This site poses a problem of mixed chemistry. A helical face rich in acidic side chains also carries methionine, valine and histidine, and it lies beside a cluster of aromatic and aliphatic residues. A binder must cover the nonpolar surface while making up for the water it strips from nearby charges.

The target is a RanBP2-type domain-containing protein from an unclassified Oleiphilus, possibly just one domain of it: MIRVFSHDNAMVVHNIKNILENNGIACELKNQFGGSAAGEVPPIEVWPEIWVEETHLDKAVELIEDVMHGVSDKTHWRCSNCSEENPPAFEICWNCEKEVSLDER

The starting binder is an antibody Fv: VH: QVQLQESGAELMKPGASVKLSCKTSGYTFTHHYMEWLKQRPGHGLEWVGEIRPSTGKTKYNEKFKGRATFTADTSSNMAYMQLSSLTTEDSAIYYCARAHDPFNPAMAYWGQGTSVTVSS VL: DIVMTQSPSSLSVSAGEKVTLSCKSSQSLYSKFYSRNLLAWYQQKPGQAPKLLIYGASTRESGVPDRFTGSGSGTDFTLTISSVQAEDLAVYYCQNSNRDSPTFGAGTKLELK

Folding the sequences together gives this model.
């Protein structure tokens, strides 16, 4: 198992995990209850982490790169509940957990 | 060790096209975007755009849209930038660069730069 | 586009002095999504490509001496060199490192007296 992602926001981590699993990559979460409270960022050592088997490393890294790049893409969607921008690949708002609707896409 | 090796200096006439290359080694070429930048003497750095080698997806700075074209060859780990309709304002050093990682998009790895001179 | 403003444009100091370089952005560079300020500092010596010094406003790149410290948040950022060495003569650029349209400051040229 090798770490491929870490983020202080648990919903960002869960969105990435869901994307990896939807692409056939089994993931293990570590520190899944760590992460930031509103307005506070904990030390990086306790951030939620995603771990995958080394055989999936290349595909996982490519998917994560595209997802992380996508938050800056003009095809991002804006959550109608909290106004935060989400990568196109996210199905749940990373900030407020609202599920994306067709109108928001 | 990540290395980006750019092609040699180019002396061009106005109206011509130039194609610059960036040979990569020390990392998996398809894992990362490739960035292109321009530096004119006394004018600092400008982002030209980027390419995703695994898909060929590109994004261009509007200043260069229609004149800059990025391509990549994943079999040789080469990225290319073609710049057409050259003017003297295109005289600059052009860099290929790669971001640190998906979480930290700052440009950690740079080619040595290719000097392009456009003179009438 | 986010405009990056650096000051001073040039600075002449003696070796061993503390130097503070300013970088201001026209919009906040804090990203909730990345949980950091998307601000980078680069050193460029004559005839060389830029070298990344600091990313995320305050994280030092591997191999960069401890005398380089990045600080600030939002729109106001600082690069501090605690004791300038002869090899620190360069132009220093700050960058909005957002992938949507990265932009650079005009640079601060550091010279030794």
């Amino acid at each position: 198992m090798i770490r491929v992602f870490s983020h202080d926001n648990a919903m960002v981590v869960h969105n990435i995990k869901n994307i990896l699993e939807n692409n056939g990559i089994a993931c293990e979460l570590k520190n899944q209850f760590g992460g930031s409270a509103a307005g506070e960022v904990p030390p990086i050592e306790v951030w939620p982490e995603i771990w995958v088997e080394e055989t999936h490393l290349d595909k996982a890294v490519e998917l994560i790169e595209d997802v992380m790049h996508g938050v800056s893409d003009k095809t991002h969607w804006r959550c109608s509940n909290c106004s935060e921008e989400n990568p196109p690949a996210f199905e749940i708002c990373w900030n407020c957990e609202k599920e994306v609707s067709l109108d928001e896409r | 060790q990540v290395q980006l090796q750019e092609s040699g200096a180019e002396l061009m006439k106005p109206g011509a096209s130039v194609k610059l290359s960036c040979k990569t080694s020390g990392y998996t070429f398809t894992h990362h975007y490739m960035e292109w930048l321009k530096q004119r003497p006394g004018h600092g750095l400008e982002w030209v755009g980027e390419i995703r080698p695994s898909t060929g997806k590109t994004k261009y700075n509007e200043k260069f849209k229609g004149r800059a074209t990025f391509t990549a060859d994943t079999s040789s780990n080469m990225a290319y930038m073609q710049l057409s309709s050259l003017t003297t304002e295109d005289s600059a050093i052009y860099y290929c660069a790669r971001a640190h990682d998906p979480f930290n998009p700052a440009m950690a790895y740079w080619g040595q730069g290719t000097s392009v001179t456009v003179s009438s | 586009d986010i405009v990056m403003t650096q000051s001073p444009s040039s600075l002449s100091v003696s070796a061993g002095e503390k130097v503070t370089l300013s970088c201001k952005s026209s919009q906040s560079l804090y990203s909730k999504f990345y949980s950091r300020n998307l601000l980078a500092w680069y050193q460029q010596k004559p005839g060389q490509a830029p070298k990344l010094l600091i990313y995320g406003a305050s994280t030092r790149e591997s191999g960069v001496p401890d005398r380089f410290t990045g600080s600030g948040s939002g729109t106001d950022f600082t690069l501090t060199i605690s004791s300038v060495q002869a090899e620190d003569l360069a132009v220093y650029y700050c960058q909005n490192s957002n992938r949507d349209s990265p932009t650079f400051g005009a640079g601060t040229k550091l010279e030794l007296k």

Every structure and binding outcome here comes from computation rather than experiment. Numbering runs sequentially along each chain, without an antibody numbering scheme. Binder residues are marked VH or VL, and unmarked residues belong to the target. Each candidate is made from the parent, the best design so far.

## Candidate 1

With VH Arg52 to Gln in CDR-H2 and VL Asp100 to Tyr in CDR-L3, in silico affinity is on par with the parent's. VH Arg52 gives up a salt bridge to Asp66 and a hydrogen bond to the Glu62 backbone, and the glutamine rests against Asp58. VL Tyr100 meets Met68 and His69 instead of Ser72. The whole pose shifts, so new contacts may offset lost ones. The parent stays.

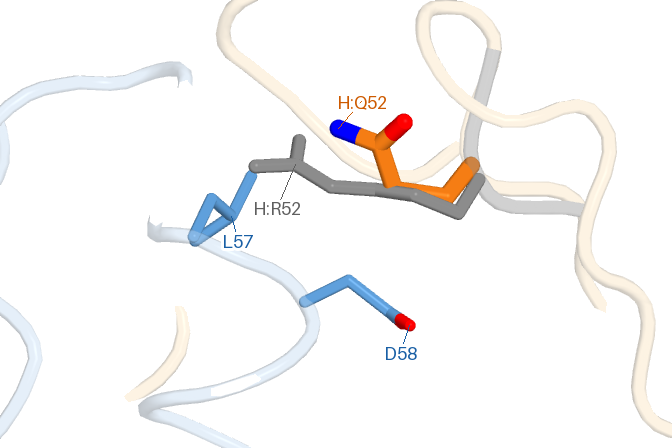
VH Arg52 to Gln near Leu57 and Asp58, with the old binder laid onto the new pose, the old side chain gray, the new one orange and target residues blue. Each close-up shows one of several predicted models, with close polar atoms joined by dashes; a bond that most other predictions lack is treated as absent in the text.

## Candidate 2

The VH His31 to Tyr variant, edited in CDR-H1, is predicted to bind more avidly than the parent. The histidine hydrogen-bonds to Asp58 and lies against Asp58, Val61 and Glu62. Tyrosine keeps only the packing on Asp58 and Glu62, and VH Phe103 leaves His7. These contacts do not explain the gain. VH Tyr31 is carried forward.

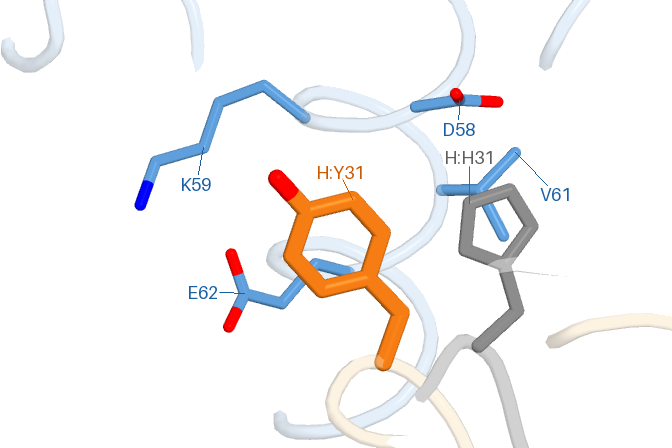
VH His31 to Tyr, with Asp58, Lys59, Val61 and Glu62.

## Candidate 3

Once VH Tyr31 to Gln and VH His32 to Gln are made, the binder is predicted to grip far more loosely than the parent. No reliable binding arrangement emerges. In the parent, VH Tyr31 covers Asp58 and Glu62, while VH His32 only grazes Val61 and Glu65. The histidine might support the loop's shape, but the edits cannot be separated. Both are dropped.

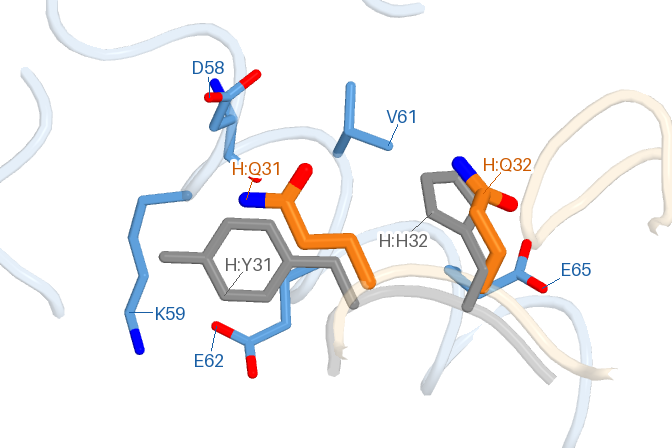
VH Tyr31 to Gln and VH His32 to Gln, laid onto the parent's pose near Asp58, Val61, Glu62 and Glu65.

## Candidate 4

In silico, VL Arg99 to Tyr in CDR-L3 lowers affinity relative to the parent. The arginine forms a salt bridge with Glu65 and leans on His69. Tyrosine lies against Met68 and His69 but offers Glu65 nothing, a loss that probably outweighs a new hydrogen bond from VH Ser54 to Glu62. The parent stays.

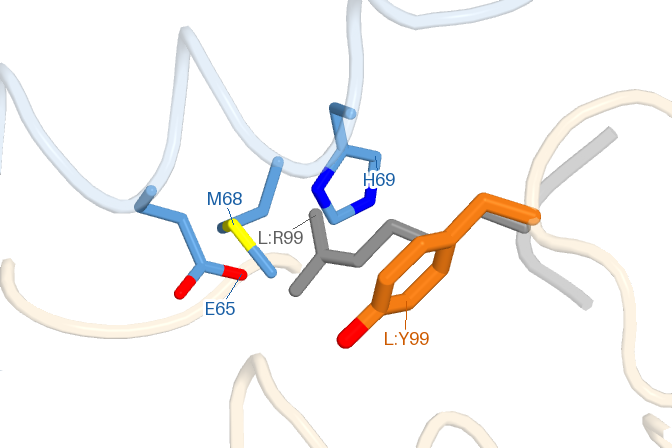
VL Arg99 to Tyr, with Glu65, Met68 and His69.

## Candidate 5

The variant combining VH Lys59 to Tyr in CDR-H2 with VH Phe103 to Gln in CDR-H3 is expected to bind more avidly than the parent. The lysine has no lasting contact, whereas tyrosine reaches His69 and Asp73, hydrogen-bonding to the latter. VH Gln103 loses the phenylalanine's contact with Met68, keeps Phe5 and adds a hydrogen bond to the Ser6 backbone. An amide is a natural partner for exposed strand backbone, though either edit could drive the gain. Both are carried forward.

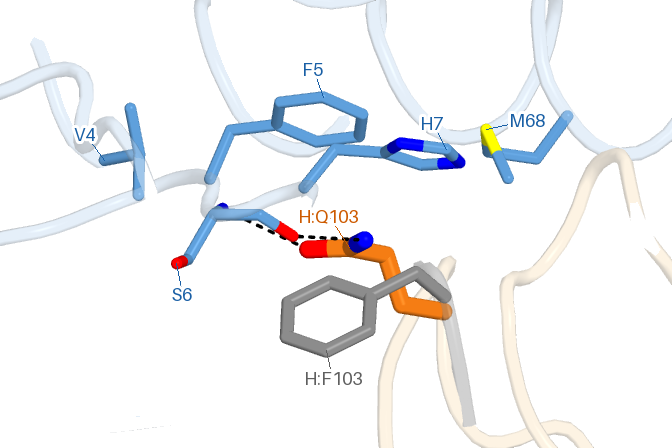
VH Phe103 to Gln, with Val4, Phe5, Ser6, His7 and Met68.

## Candidate 6

With VL Tyr34 to Met in CDR-L1, the binder is expected to hold the target more loosely than the parent does. Both side chains touch Met68, but only tyrosine hydrogen-bonds to its backbone. Methionine has no side-chain donor, which plausibly accounts for the decline. VL Tyr34 stays.

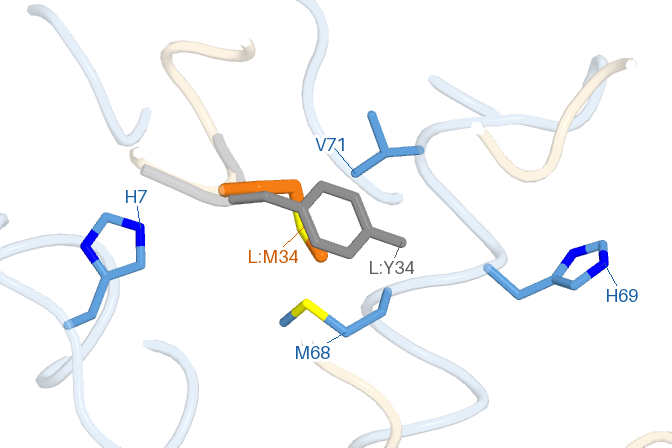
VL Tyr34 to Met, with His7, Met68, His69 and Val71.

## Candidate 7

For VL Arg99 to Ile, computed affinity falls below the parent's. Isoleucine touches His69 and Ser72 but cannot replace the salt bridge to Glu65. VH Arg52 gains a bridge to Glu62, apparently too little compensation. The edit is dropped.

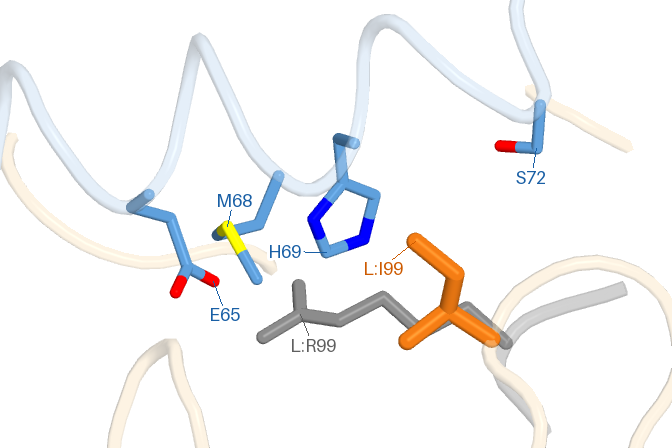
VL Arg99 to Ile, with Glu65, Met68, His69 and Ser72.

## Candidate 8

Together, VH Tyr31 to His, VL Lys32 to Phe in CDR-L1 and VL Arg99 to Ser are predicted to make binding far weaker than the parent's. Modelling finds no convincing complex. In the parent, VL Lys32 pairs with Glu84 and lies against Trp94, while VL Arg99 pairs with Glu65. Removing two positive charges facing acids is a plausible cause, but no single edit can be blamed. None is kept.

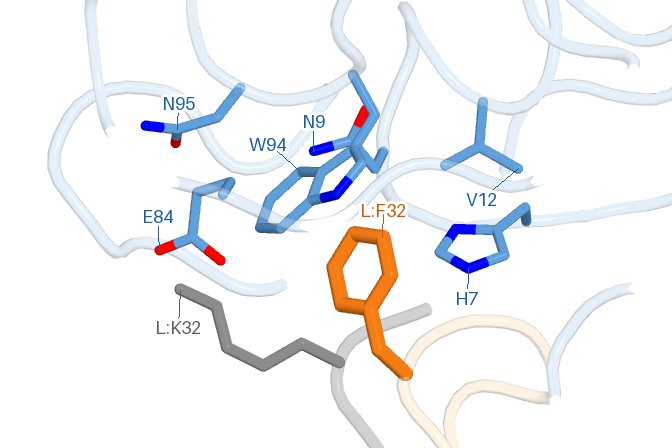
VL Lys32 to Phe, with His7, Asn9, Val12, Glu84, Trp94 and Asn95.

## Candidate 9

Once VL Arg99 to Tyr is made, now in a parent with VH Tyr59 and VH Gln103, the predicted grip tightens. This time tyrosine replaces the salt bridge with a hydrogen bond to Glu65, and it packs against both Glu65 and His69. VH Arg52 also gains a salt bridge to Glu65, although VH Lys57 loses its bridge to Asp73. Unlike in candidate 4, the glutamate keeps polar partners, which may explain the reversal. VL Tyr99 is carried forward.

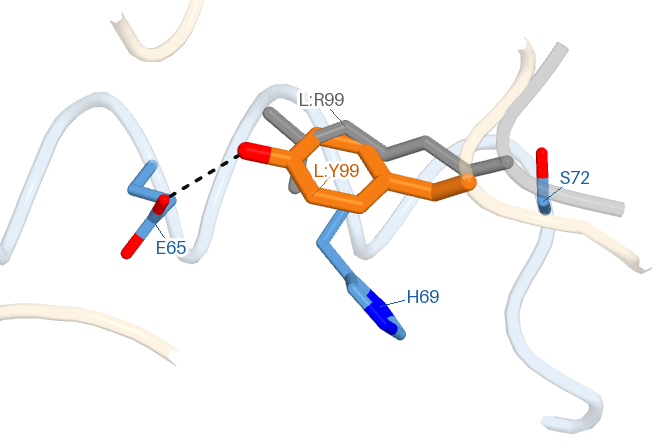
VL Arg99 to Tyr, with Glu65, His69 and Ser72.

## Candidate 10

In silico, affinity declines from the parent's with VH Tyr33 to Trp in CDR-H1. Tryptophan keeps the same backbone hydrogen bond to Glu65 and the same packing on Glu65 and His69. However, VL Tyr99 no longer packs against Glu65, suggesting that the larger ring crowds this shared surface. The parent stays.

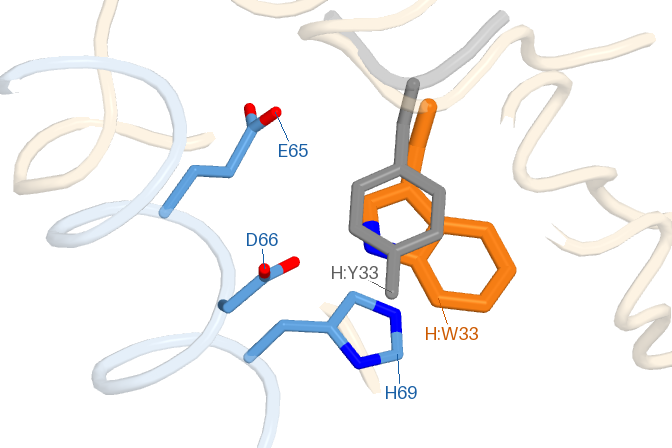
VH Tyr33 to Trp, with Glu65, Asp66 and His69.

## Candidate 11

The VL Tyr99 to Phe variant is expected to bind far less avidly than the parent. Without the hydroxyl, the ring still touches His69 but loses both the hydrogen bond and the packing with Glu65. VH Pro102 also leaves Val61. So small a chemical change points to the polar link as important. The edit is dropped.

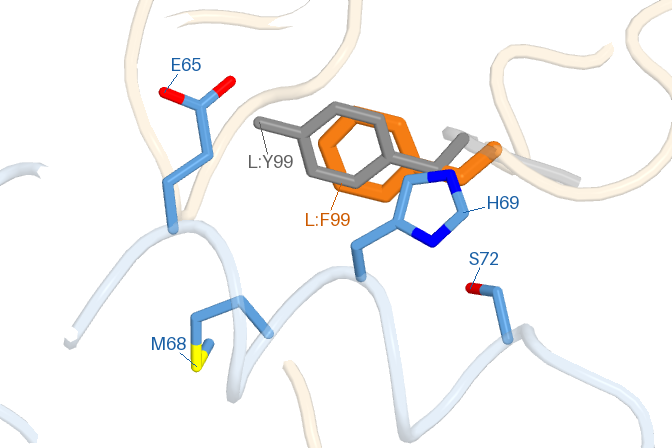
VL Tyr99 to Phe, with Glu65, Met68, His69 and Ser72.

## Candidate 12

After VL Tyr99 to Leu, the binder is predicted to grip much more loosely than the parent. No dependable pose is found, so there are no new contacts to inspect. Leucine cannot supply tyrosine's hydrogen bond to Glu65, consistent with the results for isoleucine and phenylalanine. The parent stays.

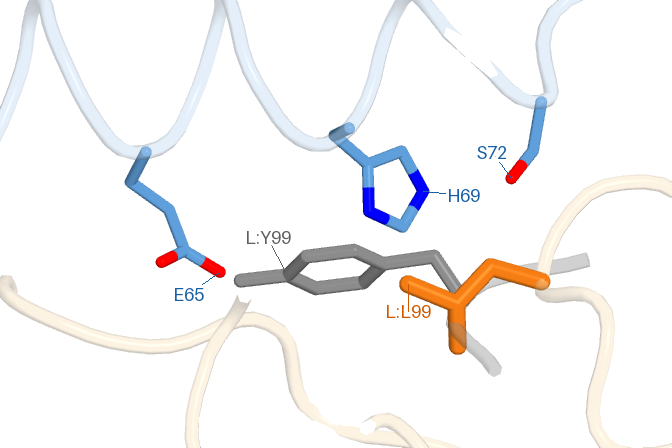
VL Tyr99 to Leu, with Glu65, His69 and Ser72.

## Candidate 13

With VH Tyr31 to Ser, in silico affinity improves over the parent's. The ring's packing on Asp58, Lys59 and Glu62 gives way to one hydrogen bond with the Asp58 backbone. A small hydroxyl may suit this charged stretch because it makes a close bond while leaving the charges exposed to water. VH Ser31 is carried forward.

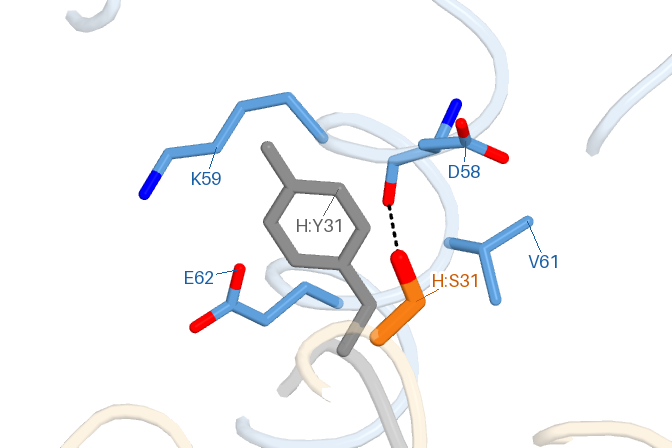
VH Tyr31 to Ser, with Asp58, Lys59, Val61 and Glu62.

## Candidate 14

Combining VH Tyr33 to Phe, VL Tyr99 to Arg and VL Asp100 to Leu is predicted to give more avid binding than the parent's. VH Phe33 stays against Glu65 and His69, without the backbone hydrogen bond. VL Arg99 restores its salt bridge to Glu65, while VH Arg52 loses its own, and VH Tyr59 stops hydrogen-bonding to Asp73. VL Leu100 extends the aspartate's contact with Ser72 to His69 and Asp73. Removing a negative charge near Asp73 may help, but the credit cannot be divided. All three edits are carried forward.

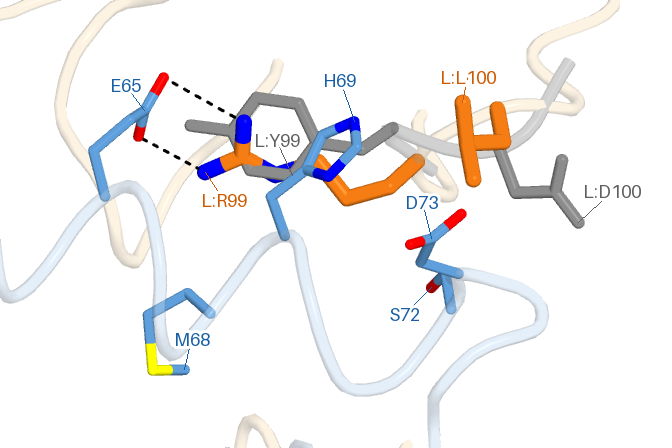
VL Tyr99 to Arg and VL Asp100 to Leu, with Glu65, Met68, His69, Ser72 and Asp73.

## Candidate 15

Once VH Tyr59 to Lys and VL Arg99 to Tyr are made, the expected grip is looser than the parent's. VH Lys59 trades packing on His69 and Asp73 for a salt bridge to Asp73. VL Tyr99 lies against Met68 and His69 and misses Glu65, as in candidate 4, which also has VH Lys59. VH Arg52 regains its bridge to Glu65, so that bridge alone seems insufficient. Neither edit is isolated, and neither is kept.

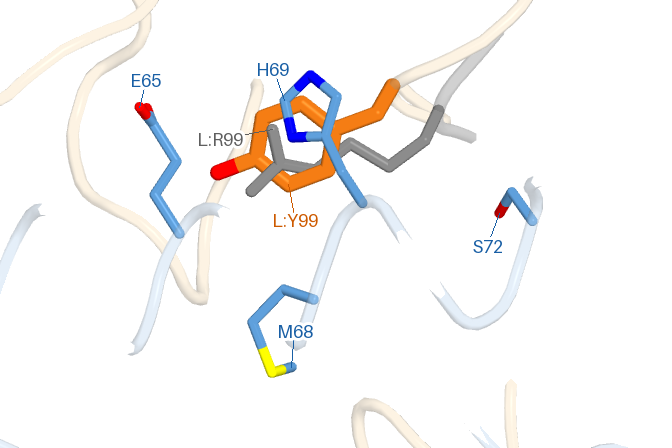
VL Arg99 to Tyr, with Glu65, Met68, His69 and Ser72.

## Candidate 16

In silico, VH Tyr59 to Phe lowers affinity far below the parent's. Tyrosine rests against His69 and Asp73, whereas phenylalanine keeps no consistent contact. The hydroxyl may help seat the ring on this polar surface, but it makes no hydrogen bond to the target in the parent, so the size of the drop is not fully explained. VH Tyr59 stays.

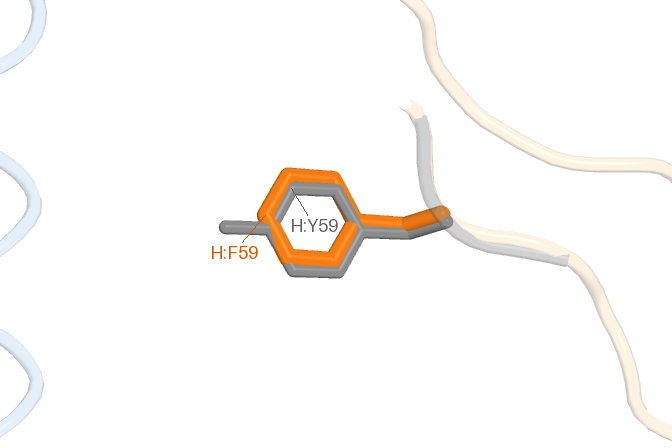
VH Tyr59 to Phe, with the old binder laid onto the new pose and no target residue close enough to draw.

## What the target wants

The best design overall is candidate 14: VH: QVQLQESGAELMKPGASVKLSCKTSGYTFTSHFMEWLKQRPGHGLEWVGEIRPSTGKTYYNEKFKGRATFTADTSSNMAYMQLSSLTTEDSAIYYCARAHDPQNPAMAYWGQGTSVTVSS VL: DIVMTQSPSSLSVSAGEKVTLSCKSSQSLYSKFYSRNLLAWYQQKPGQAPKLLIYGASTRESGVPDRFTGSGSGTDFTLTISSVQAEDLAVYYCQNSNRLSPTFGAGTKLELK

It differs from the start at VH Ser31, VH Phe33, VH Tyr59, VH Gln103 and VL Leu100. Its interface is modelled with confidence, and its predicted binding is far stronger than the starting design's.

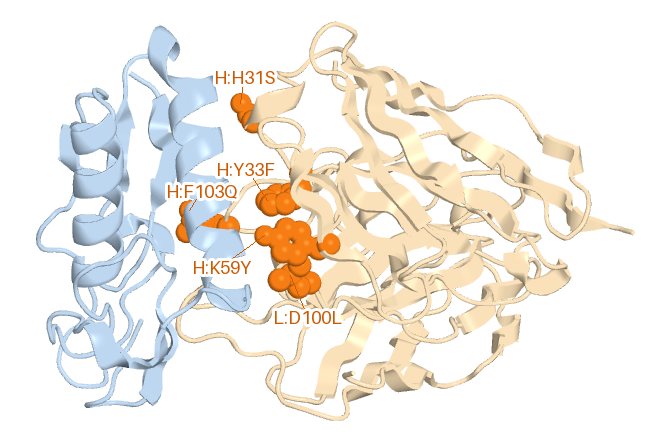
The final complex, with the target pale blue, the binder pale orange and side chains that differ from the start as orange spheres.

The predictions favor an interface centered on Glu65 and His69. VL position 99 needs a polar link to Glu65: arginine supplies one, and tyrosine does so only in some surroundings. Around His69, they favor tyrosine at VH 59, along with phenylalanine at VH 33 and leucine at VL 100, two edits that gained only as part of a group.

At the edges, the favored residues hydrogen-bond to target backbone: VH Ser31 to Asp58, VL Tyr34 to Met68 and VH Gln103, never tested alone, to Ser6. VL Phe33, never edited, sits among Val12, Met68, Val71, Pro87, Phe90 and Trp94 as the apparent hydrophobic anchor. VH Arg52 and VL Lys32 pair with Asp66 and Glu84, though neither was varied alone.

The predictions argue against nonpolar side chains at VL 99, tryptophan at VH 33, methionine at VL 34, phenylalanine at VH 59 and glutamines at VH 31 and 32 together. Across this acidic face, they mostly favor packing that preserves polar partners for the target.